Designing a minibinder for a Flavobacterium META domain-containing protein

Target sequence: MKFNFILLFLFMNFACFSQSAKEQRDPLYQNDYEAELMHENSSIVISKYKSSTVNEISLILKTEAKKCPDTKGIYLTLSDGEVLRFDNLEVNCSTSNMKNFFLNGNVILSEELYLRLSQTEIKEFSLGNHSVPVVYKEKEENLKGLFKISESF

Starting binder sequence: MEYYDVEFTEELDSDGYTYQSLEIEYPDGFSIRISASGSHPSSGFVELDPLREVLAEFDHADPEERKEILEELREAARQ

Modelled complex:
């Protein structure tokens, strides 16, 4: 029971109950679910936000930099060489302790874009003119795995 | 053994906001964090959904149960 029960609950709960009718029927209910893959000063996040009026999935890209980017836009270089371009998206930039700036980009995912990203890897992302290589130590820590977890949201 | 360092965090405040997260640290500086947060603004009551219930129970799991959960999460993160 312990092993199979925990596995079953993790997958069933992630997939089934994150879209329960109770959540959709409570107009003041708000939930945020995140799966974040972090390495050094950078991370990639799959986020699902649910409220009475909103149900959206976002790709969030985070890094630290020496300065705020000079330009806006978010760019994803995929493993097959395609570059997804979001020229008009703003990049959030804030300071934490006067040494570094935290950069944060948010791409709302359509169903088509979600599917596209779930089937590939991101080799590099750019927040404005600041580019960040995505490092995978081995095939074990990758974007496809993160999207797999997000299917349970 | 140190490949699977685990931290569970839970915050509940007086206005009904909850935050729960499970963070798993791998060798070589990789980590994965799965989190859930939410509120019930009008009553100060927050309904914990099944995801939060599973994350909250992780803190009480024995070492073998934790190892099994971590391996399943790691496998899910790969594919």
């Amino acid at each position: 029971m312990k092993f199979n029960f925990i596995l079953l609950f993790l997958f069933m709960n992630f997939a089934c109950f994150s879209q329960s009718a109770k959540e959709q029927r409570d107009p003041l209910y708000q939930n945020d679910y995140e799966a974040e893959l972090m390495h050094e000063n950078s991370s990639i996040v799959i986020s699902k936000y649910k409220s009475s009026t909103v149900n959206e999935i976002s790709l969030i890209l985070k890094t630290e930099a020496k300065k705020c980017p000079d330009t806006k836009g978010i760019y994803l270089t995929l493993s097959d060489g395609e570059v997804l371009r979001f020229d008009n998206l703003e990049v959030n930039c804030s300071t934490s302790n006067m040494k570094n700036f935290f950069l944060n980009g948010n791409v709302i995912l359509s169903e088509e874009l979600y599917l596209r990203l779930s089937q590939t890897e991101i080799k590099e992302f750019s927040l404005g003119n600041h580019s960040v290589p995505v490092v995978y130590k081995e095939k074990e820590e990758n974007l496809k795995g993160l999207f797999k977890i997000s299917e349970s949201f | 053994m140190e490949y699977y360092d685990v931290e569970f965090t839970e915050e509940l405040d007086s206005d009904g906001y909850t935050y729960q997260s499970l963070e798993i640290e791998y060798p070589d500086g990789f980590s994965i964090r799965i989190s859930a947060s939410g509120s019930h603004p009008s009553s100060g009551f927050v309904e914990l959904d099944p995801l939060r219930e599973v994350l909250a129970e992780f803190d009480h799991a024995d070492p073998e149960e934790r190892k099994e959960i971590l391996e399943e999460l790691r496998e899910a993160a790969r594919q």

The binder's third strand pairs with the target strand spanning Q30 to M38, while its helices meet target Y33, E140 and G145. All structures are modeled, and every binding effect is a prediction drawn from them. Below, target residues are labeled as such; all others are the binder's. Each variant is built on the current lead, initially the starting binder.

One variant changes E to D at position 23, which grazes target M38, and L to M at 51, which rests against target Y33. The complex is predicted to bind about as tightly as the current lead. M51 adds target F153, but R33 loses its salt bridge to target E34, so the changes may cancel.

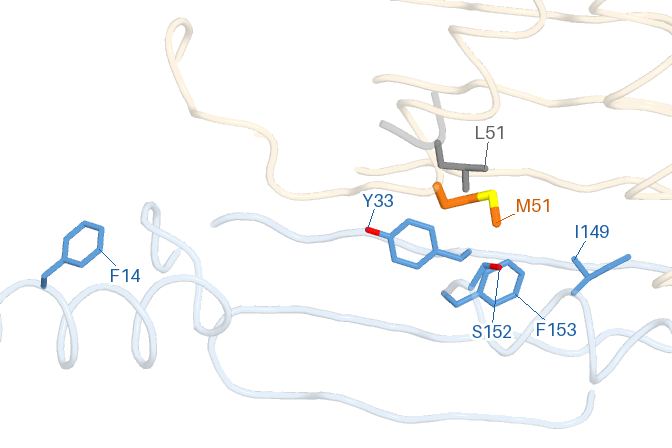
L to M at 51 near target Y33 and F153, with the old side chain gray, the new orange and target residues blue. Each close-up shows one of several predicted models, with close polar atoms joined by dashes; the text counts only contacts that most of the models share.

Another changes R to F at 33, which forms salt bridges with target E34 and E36, and R to S at 78, which forms one with target E140. Following this, the modeled complex is far less stable. No reliable placement emerges, plausibly because both charges facing target glutamates are gone.

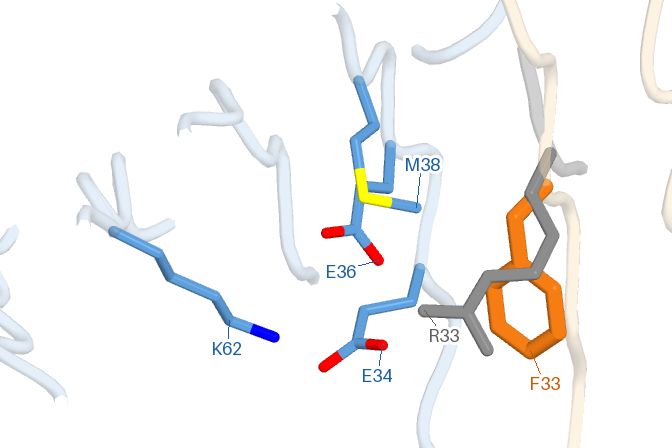
R to F at 33 near target E34, E36 and K62.

Next come D to I at loop position 28, which bonds with target H39 and K137, and I to L at 69, which lacks a stable contact. The binder is expected to grip more loosely. L69 reaches target F5, but I28 merely leans against target K137, and losing that charge pair may be the cost.

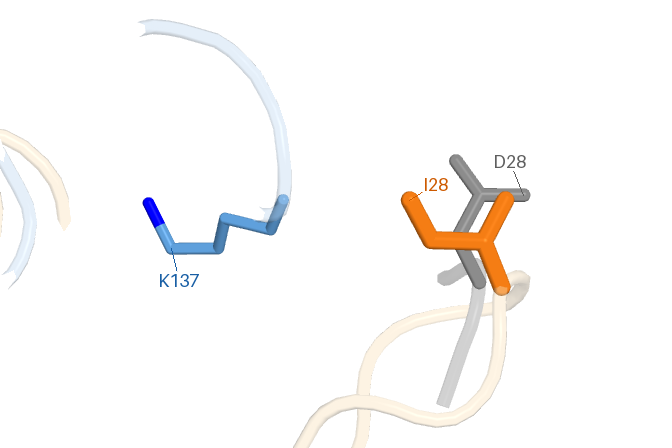
D to I at 28 beside target K137.

S to K at loop position 39, whose backbone pairs with target Q30, accompanies H to N at 40, which grazes target D26. Predicted affinity stays near baseline. K39 keeps the backbone bond and N40 finds no partner, so little seems exchanged.

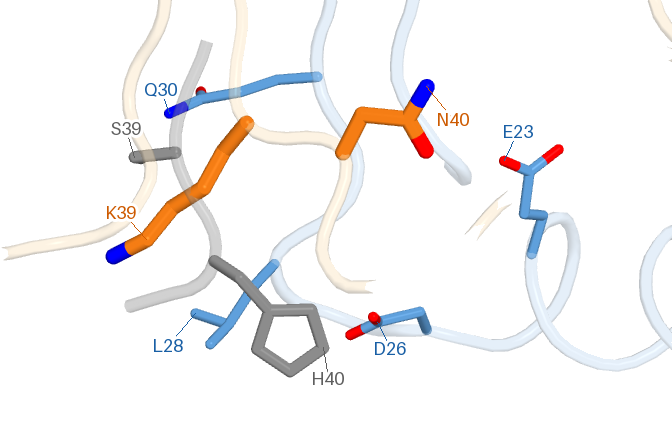
S to K at 39 and H to N at 40 near target D26, L28 and Q30.

S to P at 35, whose backbone pairs with target E34, accompanies E to A at 72, which has no regular partner. Predicted binding weakens sharply. The binder cannot be reliably placed. Proline lacks an amide hydrogen and probably disrupts the strand pairing.

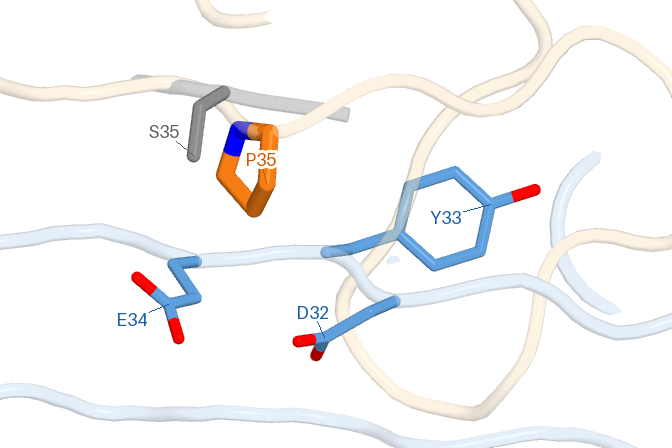
S to P at 35 near target Y33 and E34, with the variant overlaid on the earlier pose.

Another variant changes G to R at 29, which skims target M38 to E40, and F to H at 30, which lies against target L37, H39 and K137. Predicted affinity is essentially unchanged. R29 forms a salt bridge with target E40, and H30 bonds to target K137's backbone. Losing contact with target L37 and R33's bridge to target E34 may offset these gains.

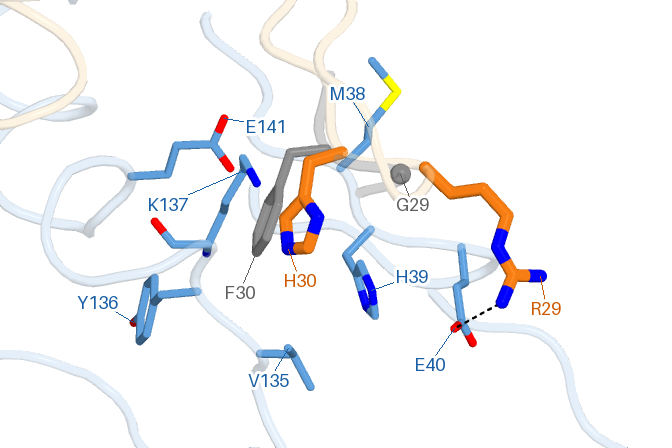
G to R at 29 and F to H at 30 near target E40 and K137.

E to K at 47, whose backbone bonds to target Y29, is combined with L to M at 51, beside target Y33. The modeled complex binds about as tightly as the current lead. Neither new residue holds a contact as the binder repositions, suggesting these contacts are dispensable here.

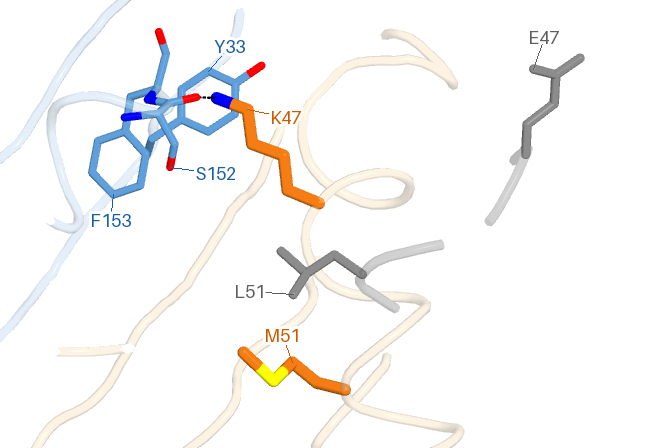
E to K at 47 and L to M at 51 near target Y33 and F153, with the old binder overlaid on the new pose.

Next are F to Y at 30, against target L37, H39 and K137, and A to L at 77, whose backbone bonds to target G145. The predicted complex is more stable, and this variant becomes the current lead. Y30 hydrogen-bonds to the backbone of target V135 and K137, L77 nestles against target E141, G145 and I149, and Y26 now reaches target K137 and E141. The added hydroxyl and larger hydrophobic surface could both contribute.

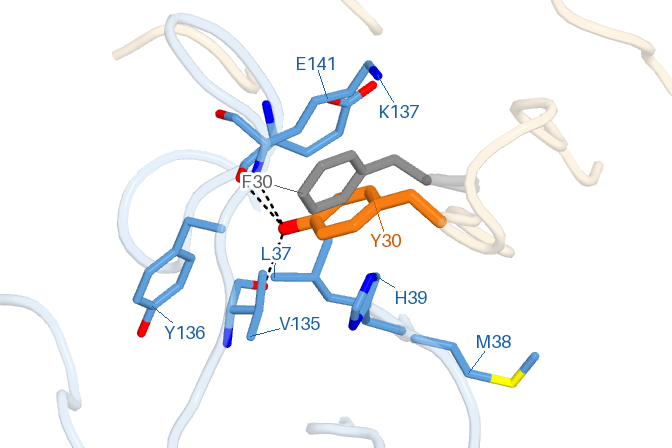
F to Y at 30 near target H39, V135 and K137.

R to S at 33, which bridges target E34 and E36, accompanies S to K at 39, which bonds to target L28 and Q30. The binder is expected to grip more loosely than the current lead. Both positions retain their backbone pairing, but the salt bridges and the bond to target L28 vanish, and either loss could matter.

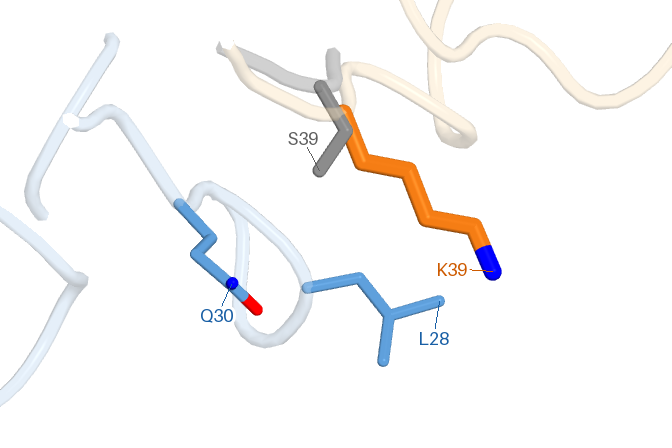
S to K at 39 near target L28 and Q30.

R to S at 33 is also tried with S to A at 31, whose backbone pairs with target M38. This lowers predicted affinity. A31 adds side-chain contact with target M38, but S33 cannot bridge the glutamates, and R78 loses its bridge to target E140. The repeated decline suggests arginine matters at 33.

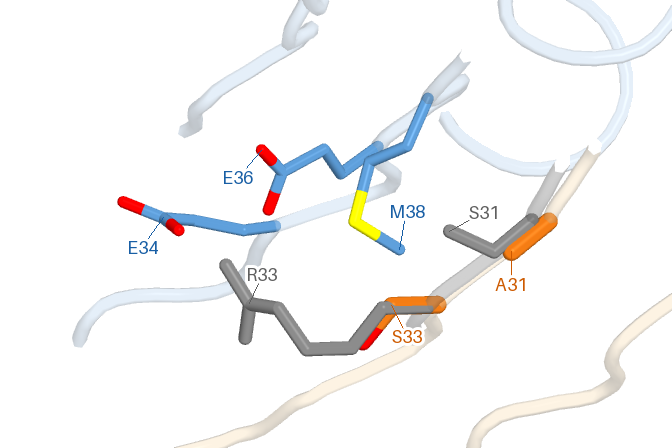
S to A at 31 and R to S at 33 near target E34, E36 and M38.

S to E at 43, which has no regular partner, accompanies R to E at 78, paired with target E140. Predicted binding weakens. E43 stays free and E78 only brushes target K139. Reversing the charge near a target glutamate is the likely cause.

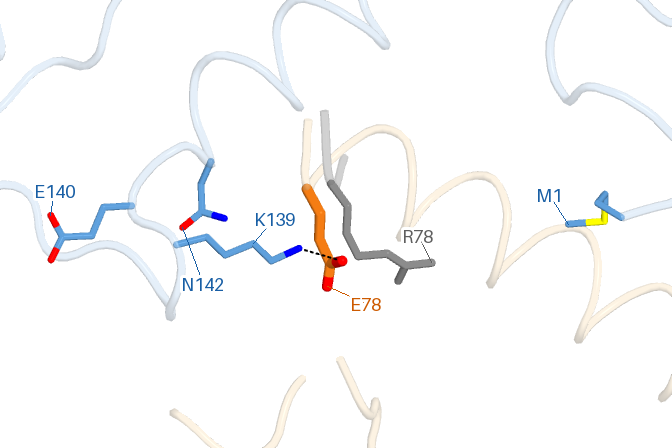
R to E at 78 near target K139 and E140.

E to F at 47, now without a stable contact, accompanies R to K at 78, paired with target E140. Predicted affinity is reduced. F47 meets target Y33 and F153, but D49 and L51 lose target Y33, perhaps displaced by the ring. K78 keeps the charge yet misses the salt bridge.

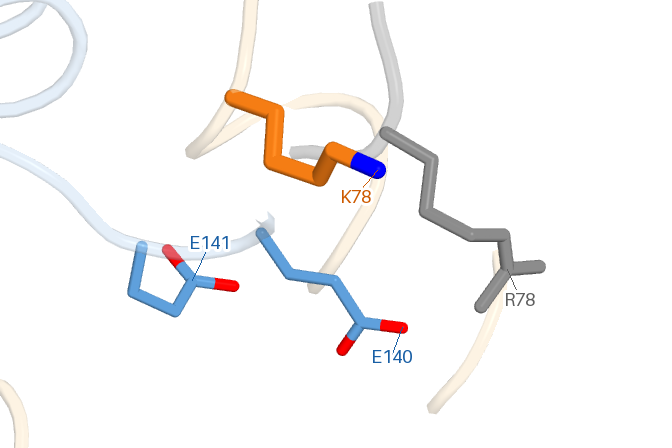
R to K at 78 near target E140 and E141, with the old binder overlaid on the new pose.

Another variant changes I to T at 34, which sits against target I149, and V to A at 46, which lacks a regular partner. The complex is predicted to bind far less tightly. T34 only skims target I149 and F153, while Y26 and I32 lose target E141. A smaller, polar side chain probably underfills this hydrophobic spot, though A46 could also affect the fold.

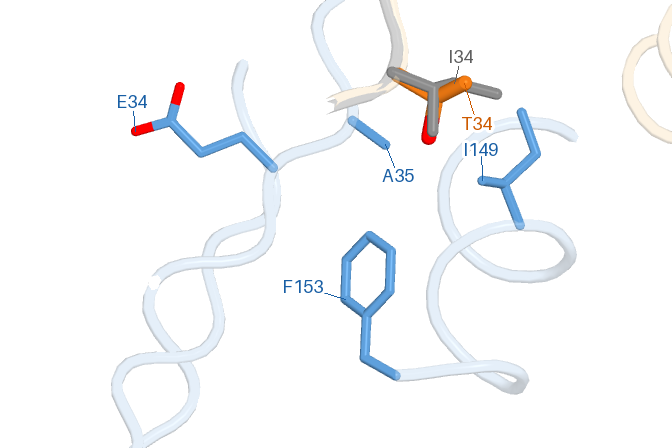
I to T at 34 near target I149 and F153.

D to F at 49, which touches and hydrogen-bonds to target Y33, accompanies E to A at 75, which has no stable contact. The modeled complex is less stable. Neither new residue engages the target, and L51 loses target Y33 and F153. Aspartate's hydrogen bond may help anchor this region.

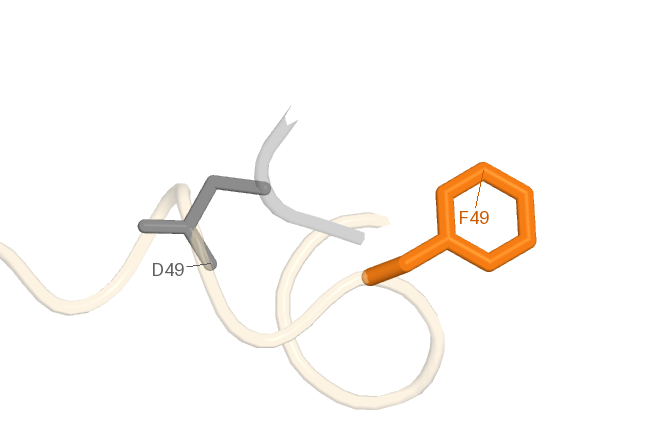
D to F at 49, with the old binder overlaid on the new pose and no target residue close enough to draw.

Next come Y to W at 26, which touches target K137 and hydrogen-bonds to target E140 and E141, and E to D at 72, which touches target F5. The binder is expected to grip more loosely. W26 retains only target K137, and D72 loses its contact. The missing tyrosine hydroxyl is a plausible cause.

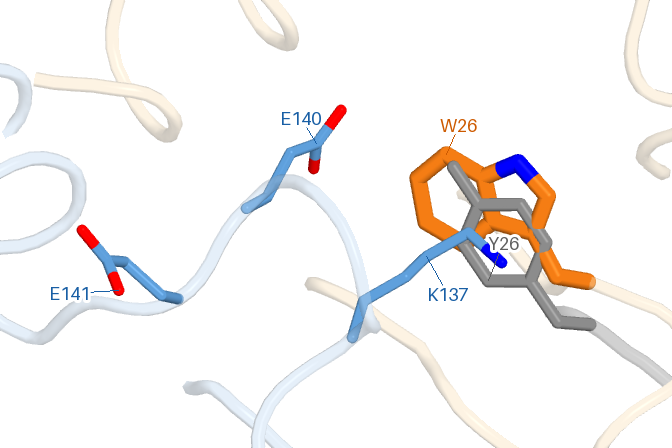
Y to W at 26 near target K137, E140 and E141.

S to K at 39, bonded to target L28 and Q30, is combined with H to E at 40, which has no regular partner. This raises predicted affinity, and the variant becomes the current lead. K39 lies against target L28 and adds a backbone bond to target N31. E40 hydrogen-bonds to target Y33, and D49 gains a salt bridge with target K50, though Y26 and I32 lose target E141. Earlier K39 variants brought no gain, so E40 or the combination is probably responsible.

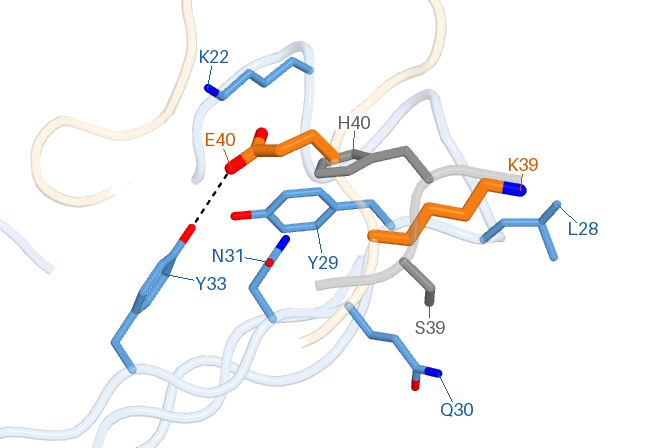
S to K at 39 and H to E at 40 near target L28, N31 and Y33.

The best design carries Y30, K39, E40 and L77, and is predicted to bind far better than the start, with a confidently modeled interface.

Final sequence: MEYYDVEFTEELDSDGYTYQSLEIEYPDGYSIRISASGKEPSSGFVELDPLREVLAEFDHADPEERKEILEELREALRQ

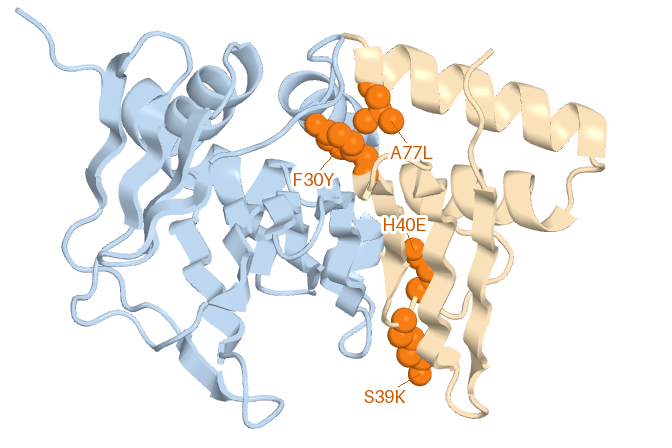
The final complex, with the target pale blue, the binder pale orange and changed side chains as orange spheres.

Because substitutions came in pairs, single-position preferences are inferences. The predictions favor an unbroken strand pairing through positions 31 to 39, with arginine at 33 facing target E34 and E36, and bulky hydrophobic residues at 34 and 77 against target I149. Around target K137, they favor tyrosines at 26 and 30 and aspartate at 28. Around target Y33, they favor acidic hydrogen-bond acceptors at 40 and 49, with lysine at 39 beside target L28. Every variant replacing R78 fares worse, although its bridge to target E140 is absent from the final model. The predictions argue against proline in the pairing strand, a small polar residue at 34, and phenylalanine at 47 or 49.